# Substitutions in an antibody Fv against a HicA family toxin

The target was a bacterial HicA family toxin of a type II toxin-antitoxin system: MPKKIRELIRELGNSGFYEISRAGKGSHRKFAHLNYSGSVTVSGNPSDDAKPYQEKQVRIASEVTKS

The starting Fv, with heavy and light chains each numbered sequentially: VH: EVQLVESGGGLVQPGGSLRLSCAASGFTLDTYAVHWVRQAPGKGLEWVAATYPGYGRSTYADSVKGRFTISADTSKNTAYLQMNSLRAEDTAVYYCARGLDESSTYLAYWGQGTLVTVSS VL: DIQMTQSPSSLSASVGDRVTITCRASQSIYDLLAWYQQKPGKAPKLLIYSASSLQSGVPSRFSGSRSGTDFTLTISSLQPEDFATYYCQQTANYGTFGQGTKVEIK

Structure prediction before any mutation:
């Protein structure tokens, strides 16, 4: 079963990512990590099913930033 | 234009303390992370610490954890590296640097460096 | 933790030569790698980011590439001003640098 968007955001938070949302409205949320130069943007409502590319992006970010 | 200027380097005895400053211009520390990178004489580059003051985040290399504290005063647009319990192996030129974007560790902008010498 | 093994530690080459410098990561870092040039007495200068993207103002003779965990910096035709030490930096976690490659002009 696909993860929910809120689960991806929780996983990012557990990996030390923090939200740096910018000007503009909408469901796009940008996350940063001081040790990680990739960017992570998560779109969609927290209750929506995540798309495969979103799950992959979060998995990569979480894997490389694990201590 | 983006500029970073380090200051506060000098000679200090082992066990002593020193505070380095990194004065930033052309951007604000509210929105950009700042990094410290050091280079021992004749040696390679070593990442030391980073802070992202607008988000209250700081991180450290294991070699300095518990001894160094990175901070910033955004009203002065200046970052600091407080170095305590200094050892001979901390002798290096210390650079402050900023990434390509707000949180990037691709370090596009560097200061001139400030020399810290720890010797008895 | 991610270790970067950079080779060679030094090399000598003539003006016009093609020069390659490699870094190998101890685990996958995807494209999260930068290359820097440092001349004596100066701060490092960013050349390449995201493994292959050329930084603004860097001559096009510099290029970067990736094959798995192996990363290469290439100088297609070495110039006298390219005498420097070159460093890779992984940017996936904590920004670890390679040990450097000193390029000497014959």
């Amino acid at each position: 079963m696909p993860k929910k968007i809120r689960e991806l955001i929780r996983e990012l938070g557990n990996s030390g990512f923090y939200e740096i949302s910018r000007a503009g409205k909408g469901s796009h949320r940008k996350f940063a990590h001081l040790n990680y130069s990739g960017s992570v943007t998560v779109s969609g409502n927290p209750s929506d099913d995540a798309k495969p590319y979103q799950e992959k992006q979060v998995r990569i970010a979480s894997e490389v930033t694990k201590s | 234009e983006v500029q970073l200027v380090e200051s506060g380097g000098g000679l200090v005895q082992p066990g002593g303390s020193l505070r380095l400053s990194c004065a930033a211009s052309g951007f604000t520390l509210d929105t950009y992370a700042v990094h410290w990178v050091r280079q021992a004489p004749g040696k390679g580059l070593e990442w030391v610490a980073a802070t992202y003051p607008g988000y209250g985040r700081s991180t450290y290399a294991d070699s300095v954890k518990g001894r160094f504290t990175i901070s910033a005063d955004t009203s002065k647009n200046t970052a600091y590296l407080q170095m305590n319990s200094l050892r001979a192996e901390d002798t290096a030129v210390y650079y402050c640097a900023r990434g390509l974007d707000e949180s990037s560790t691709y370090l596009a902008y560097w200061g001139q460096g400030t020399l810290v010498t720890v010797s008895s | 933790d991610i270790q970067m093994t950079q080779s060679p530690s030094s090399l000598s080459a003539s003006v016009g030569d093609r020069v390659t410098i490699t870094c190998r990561a101890s685990q996958s870092i995807y494209d999260l790698l930068a290359w820097y040039q440092q001349k004596p007495g100066k701060a490092p200068k960013l050349l390449i980011y995201s493994a292959s993207s050329l930084q603004s103002g860097v001559p096009s003779r510099f290029s970067g590439s990736r094959s798995g965990t192996d990363f290469t910096l290439t100088i297609s035709s070495l110039q006298p001003e390219d005498f420097a030490t070159y460093y890779c930096q992984q940017t996936a976690n904590y920004g670890t640098f390679g040990q450097g490659t000193k390029v000497e002009i014959k």

Every structure, and every gain, loss or tie in binding, was estimated by computation rather than measured.

1. Heavy S103→D replaced a CDR-H3 serine that only grazed target A32, H33 and Y36. The variant was predicted to bind less avidly than the parent, here the starting design. It could not be placed reliably on the target, which left the loss unexplained.

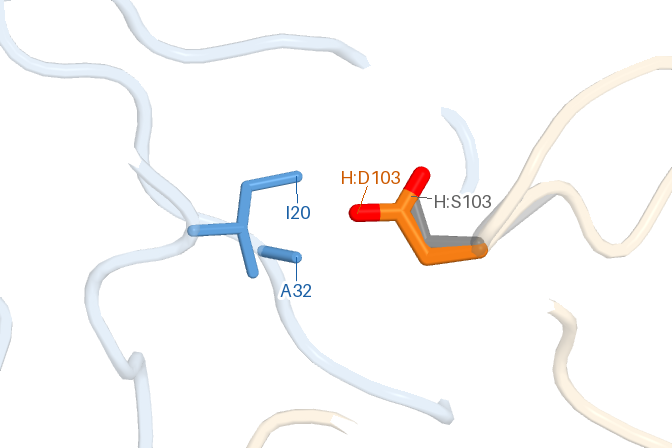
Heavy S103→D overlaid on the parent's pose near target I20 and A32, with the old side chain gray, the new one orange and target residues blue. In every panel, a dashed line is a polar contact in that particular model; the discussion ignores those that don't recur across predictions.

2. Heavy Y55→L and light L32→K changed residues that lay against target Y18 and I20, and target Y36 and S37, respectively. The model left affinity about where it was, and the parent stayed. The leucine lost I20, while the lysine added a hydrogen bond to the S37 backbone; the effects may have offset each other.

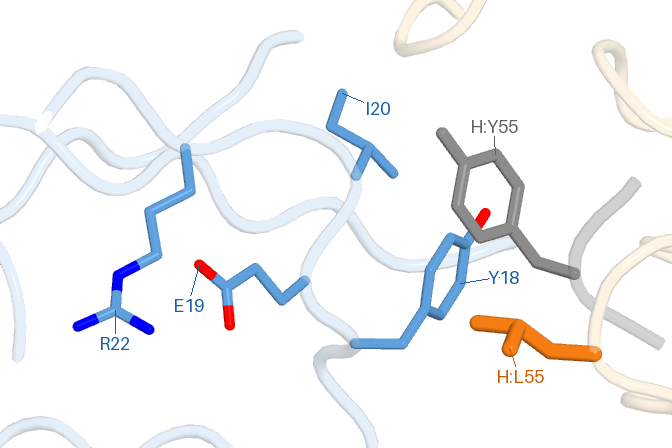
Heavy Y55→L beside target Y18, E19, I20 and R22.

3. Heavy A33→K, heavy S103→D and light Y94→G came together. The alanine had skimmed target L34, the serine had made only glancing contacts, and the tyrosine had met target N35 through packing and a backbone hydrogen bond. The variant ranked higher for predicted binding and became the parent. Heavy K33 bonded to the target's H33 and Y36 backbone, and light G94 kept the N35 bond. Heavy D103 formed a salt bridge with target K30 and hydrogen bonds with G38 and S39. Having lost alone, the aspartate apparently depended on one or both companions.

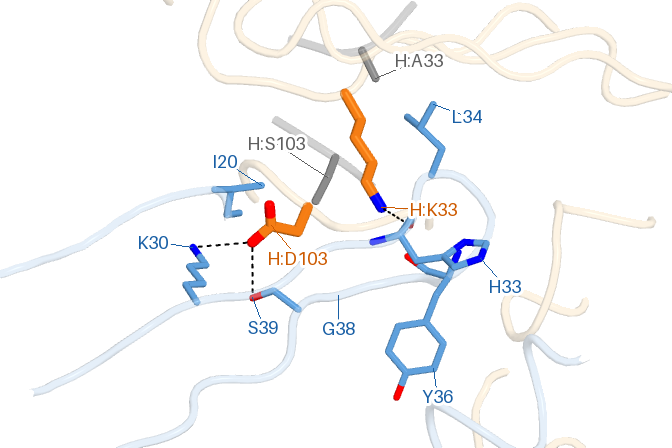
Heavy S103→D and A33→K among target K30, H33, L34, Y36, G38 and S39.

4. Light T91→I enlarged a CDR-L3 residue that rested on target S37 and bonded to it backbone to backbone. The computed result was a large loss, and the substitution was dropped. No dependable pose emerged; isoleucine may have been too long to fit beside S37.

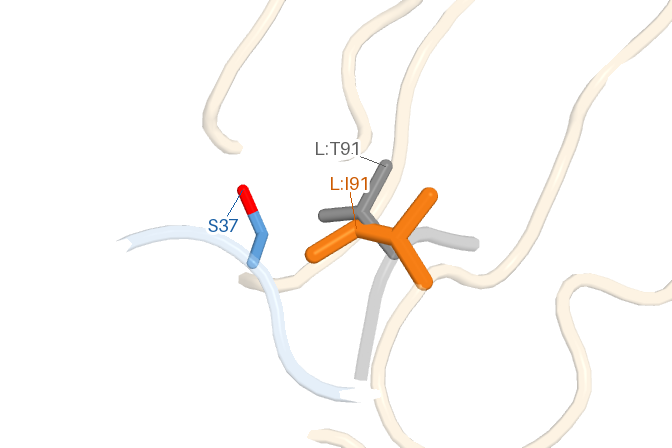
Light T91→I beside target S37.

5. Heavy T105→S, light Y30→S and light A92→L altered three contacts: the threonine with target S37, the tyrosine with I60, E63 and V64 of the target helix, and the alanine with V64. The set seemed to hurt predicted binding severely and was discarded. Its pose was uncertain, and no single substitution could be blamed.

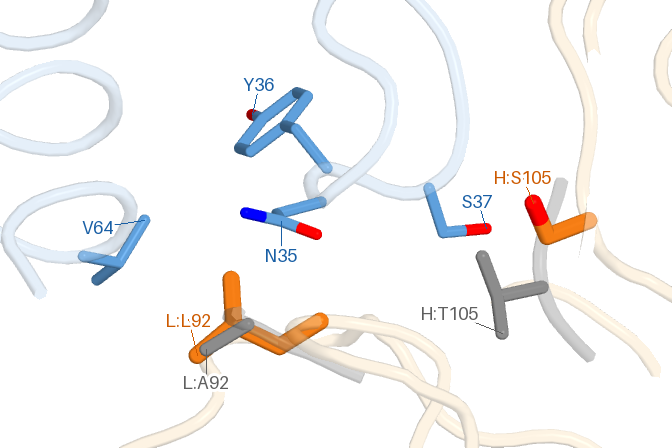
Light A92→L and heavy T105→S near target N35, Y36, S37 and V64.

6. Heavy K33→V and R57→V removed the lysine bonded to the target backbone and an arginine lying against target Y18 and L34. The variant was expected to bind far less avidly, so the parent stood. Its placement was unresolved, but valine can neither donate the lysine's side-chain hydrogen bonds nor match the arginine's reach.

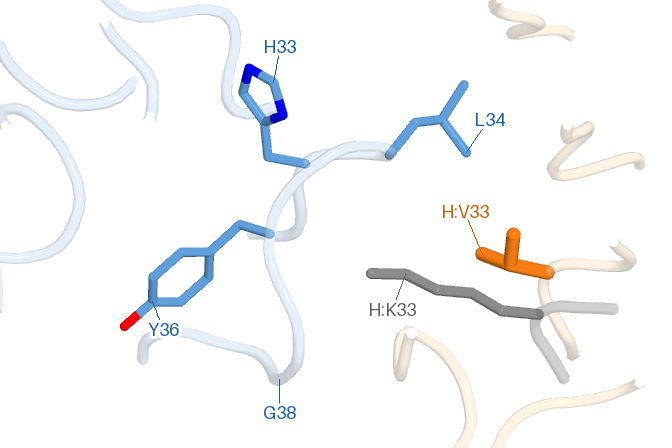
Heavy K33→V near target H33, L34, Y36 and G38.

7. Light A92→Y put a ring where a methyl group had touched target V64. Modelled affinity fell far below the parent's, and the tyrosine was not kept. No trustworthy pose was found; crowding against the helix was a plausible cause.

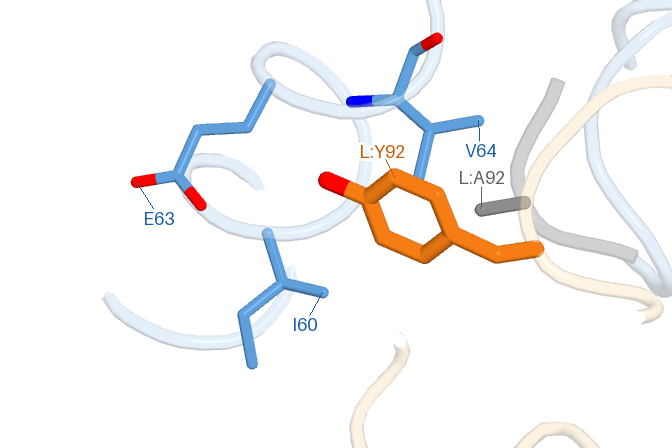
Light A92→Y near target I60, E63 and V64.

8. Light L32→K and T91→V changed the residues resting on target Y36 and S37, respectively. The pair ranked above the parent for predicted binding and was carried forward. Light K32 kept Y36 and added a hydrogen bond to the S37 backbone, while light V91 preserved the threonine's contacts. Valine, unlike isoleucine, matches threonine in size, which probably let it fit, although neither substitution was tested alone.

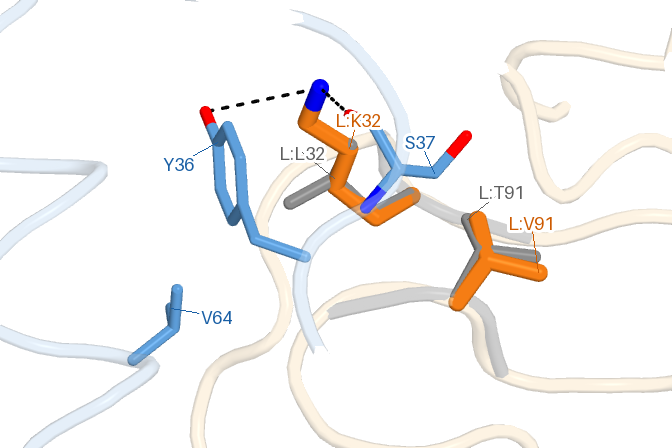
Light T91→V and L32→K with target Y36, S37 and V64.

9. Heavy Y52→D replaced a CDR-H2 ring packed against target Y18 and L34. The prediction was a large loss, and the tyrosine stayed. The aspartate still touched both residues and hydrogen-bonded to Y18, but heavy K33 lost both bonds to the target backbone. A small charged group was probably a poor cover for this hydrophobic patch.

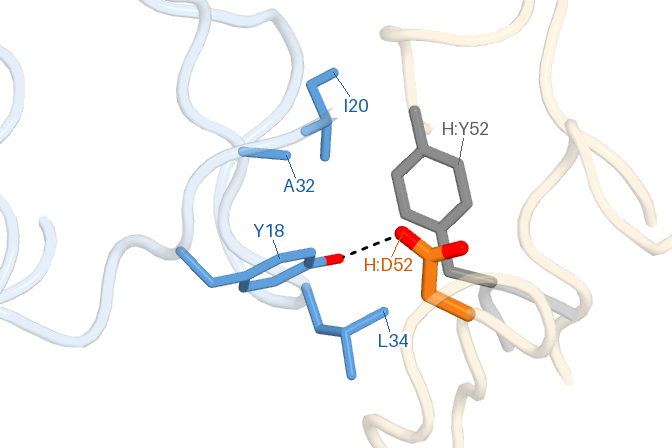
Heavy Y52→D among target Y18, I20, A32 and L34.

10. Light A92→F changed the alanine touching target V64. It appeared to weaken modelled binding and was set aside. The ring lay against target Y36 and E63 instead, and light Y30 also lost V64. As with tyrosine, bulk here seemed to disturb the fit against the helix.

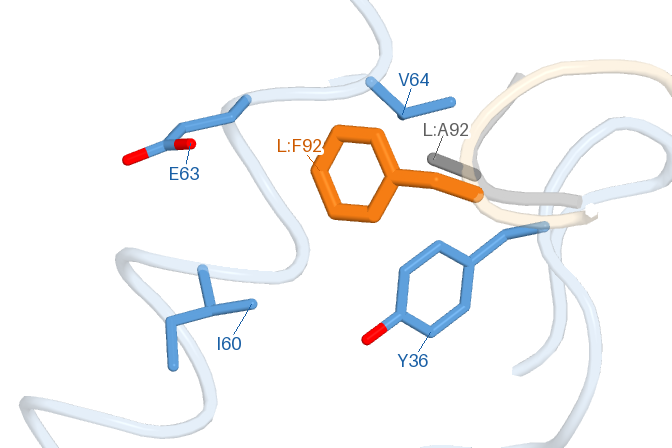
Light A92→F among target Y36, I60, E63 and V64.

11. Heavy T105→N, light K32→F and light V91→T changed three residues that each hydrogen-bonded to target S37. The variant was predicted to bind less avidly and was not retained. The asparagine added a bond to the target's L34 backbone, but the phenylalanine lost the S37 bond and the threonine no longer packed on S37. The light-chain losses may have outweighed the new bond.

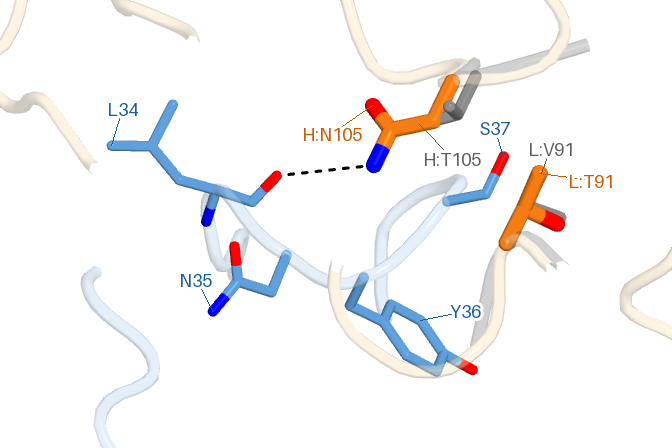
Heavy T105→N and light V91→T along target L34, N35, Y36 and S37.

12. Heavy R57→E reversed the charge beside target Y18 and L34, and light V91→I lengthened the side chain on target S37. The model put affinity far lower than before, and the parent stood. The pose was unreliable. Since isoleucine at light 91 had already fared badly alone, the glutamate's share was unclear.

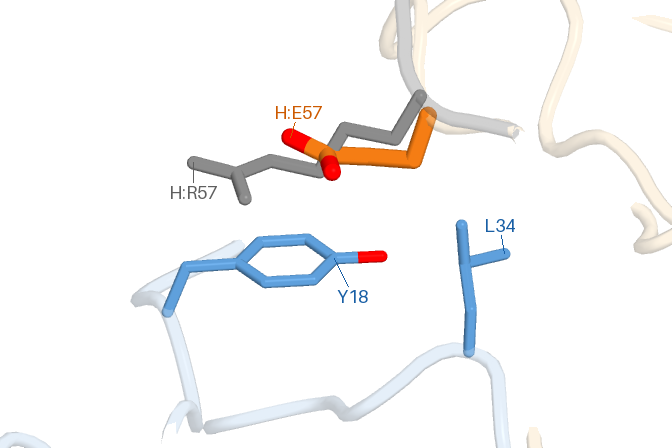
Heavy R57→E overlaid on the parent's pose beside target Y18 and L34.

13. Heavy R57→L and light V91→T again altered the contacts with target Y18 and L34, and with target S37. The pair ranked lower for predicted binding and was dropped. The leucine missed L34, the threonine kept only its backbone bond, and light N93 lost its bond to target N35. Looser packing at either site could have contributed.

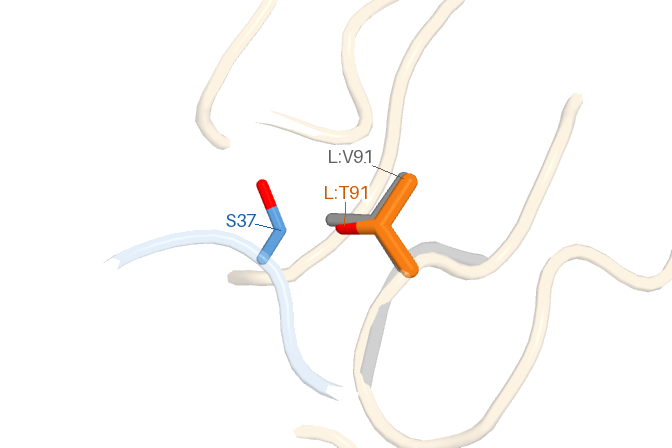
Light V91→T beside target S37.

14. Heavy R57→K came with light I29→V and Y30→H. The arginine had covered target Y18 and L34, the isoleucine had brushed target V64, and the tyrosine had packed on I60 and V64 while hydrogen-bonding to E63. The computed result was a loss, so the parent remained. The lysine kept only Y18 and the histidine only I60, suggesting that these smaller side chains fell short.

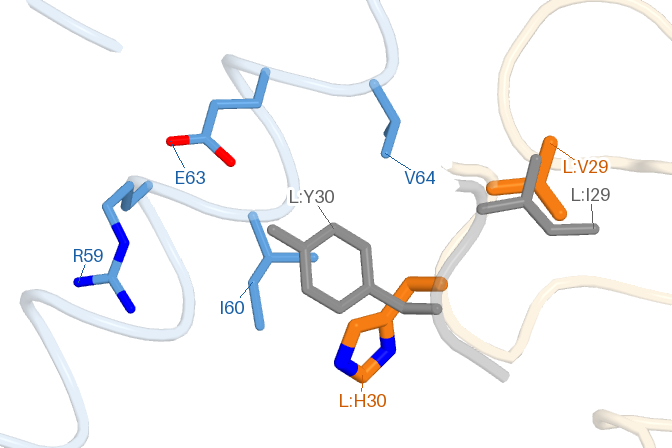
Light Y30→H and I29→V facing target R59, I60, E63 and V64.

15. Heavy T105→N alone replaced the threonine that packed on target S37 and bonded to it through its backbone. It seemed to help predicted binding and gave the new parent. The asparagine kept both contacts and added a hydrogen bond to the target's L34 backbone. That bond was the likely benefit, apparently masked in trial 11 by the light-chain substitutions.

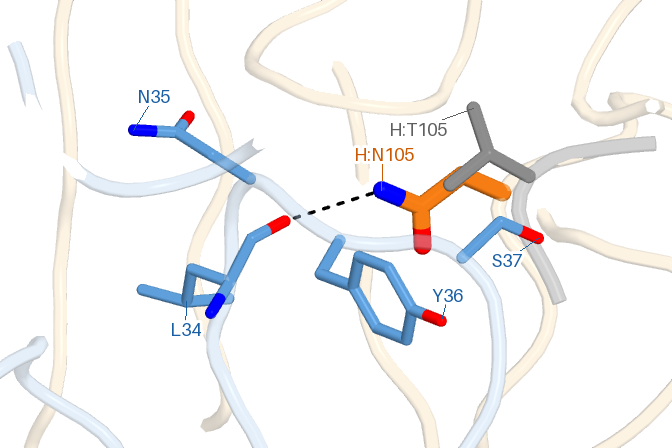
Heavy T105→N along target L34, N35, Y36 and S37.

16. Heavy N105→L exchanged the amide bonded to the target's L34 backbone for a hydrocarbon of similar size. The variant was expected to bind less avidly, and the asparagine stayed. Leucine packed against target N35, Y36 and S37 but lost the L34 bond, suggesting that polar pairing mattered more here than added packing.

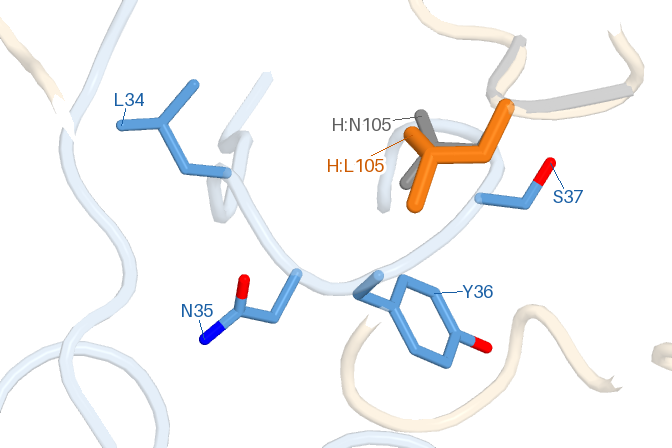
Heavy N105→L along target L34, N35, Y36 and S37.

The best design came from trial 15 and carried heavy A33→K, S103→D and T105→N with light L32→K, T91→V and Y94→G. It was predicted to bind far better than the start, with moderate confidence in the modelled interface.

Its sequence was: VH: EVQLVESGGGLVQPGGSLRLSCAASGFTLDTYKVHWVRQAPGKGLEWVAATYPGYGRSTYADSVKGRFTISADTSKNTAYLQMNSLRAEDTAVYYCARGLDEDSNYLAYWGQGTLVTVSS VL: DIQMTQSPSSLSASVGDRVTITCRASQSIYDKLAWYQQKPGKAPKLLIYSASSLQSGVPSRFSGSRSGTDFTLTISSLQPEDFATYYCQQVANGGTFGQGTKVEIK

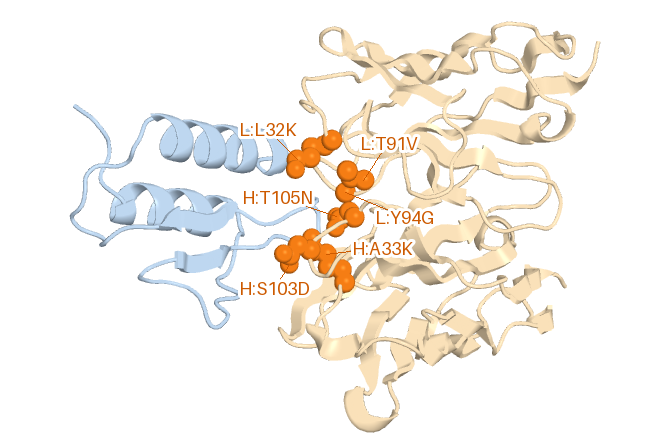
The final complex, with the target pale blue, the binder pale orange and side chains that differ from the start as orange spheres.

The predictions favored a binder that hydrogen-bonded to the backbone of the target loop from H33 to G38. Lysines at heavy 33 and light 32 and asparagine at heavy 105 supplied side-chain donors, while light 91, 93 and 94 paired backbone to backbone. Aspartate at heavy 103 complemented target K30, but appeared only in winning designs that also had heavy K33 and light G94.

On either side of that loop, the predictions favored large side chains: heavy Y52 and, less certainly, heavy R57 over target Y18 and L34, and probably light Y30 against the helix at I60, E63 and V64. Two positions suited small ones, valine at light 91 and alanine at light 92. The substitutions to avoid were isoleucine at light 91, aromatic rings at light 92, aspartate at heavy 52 and leucine at heavy 105.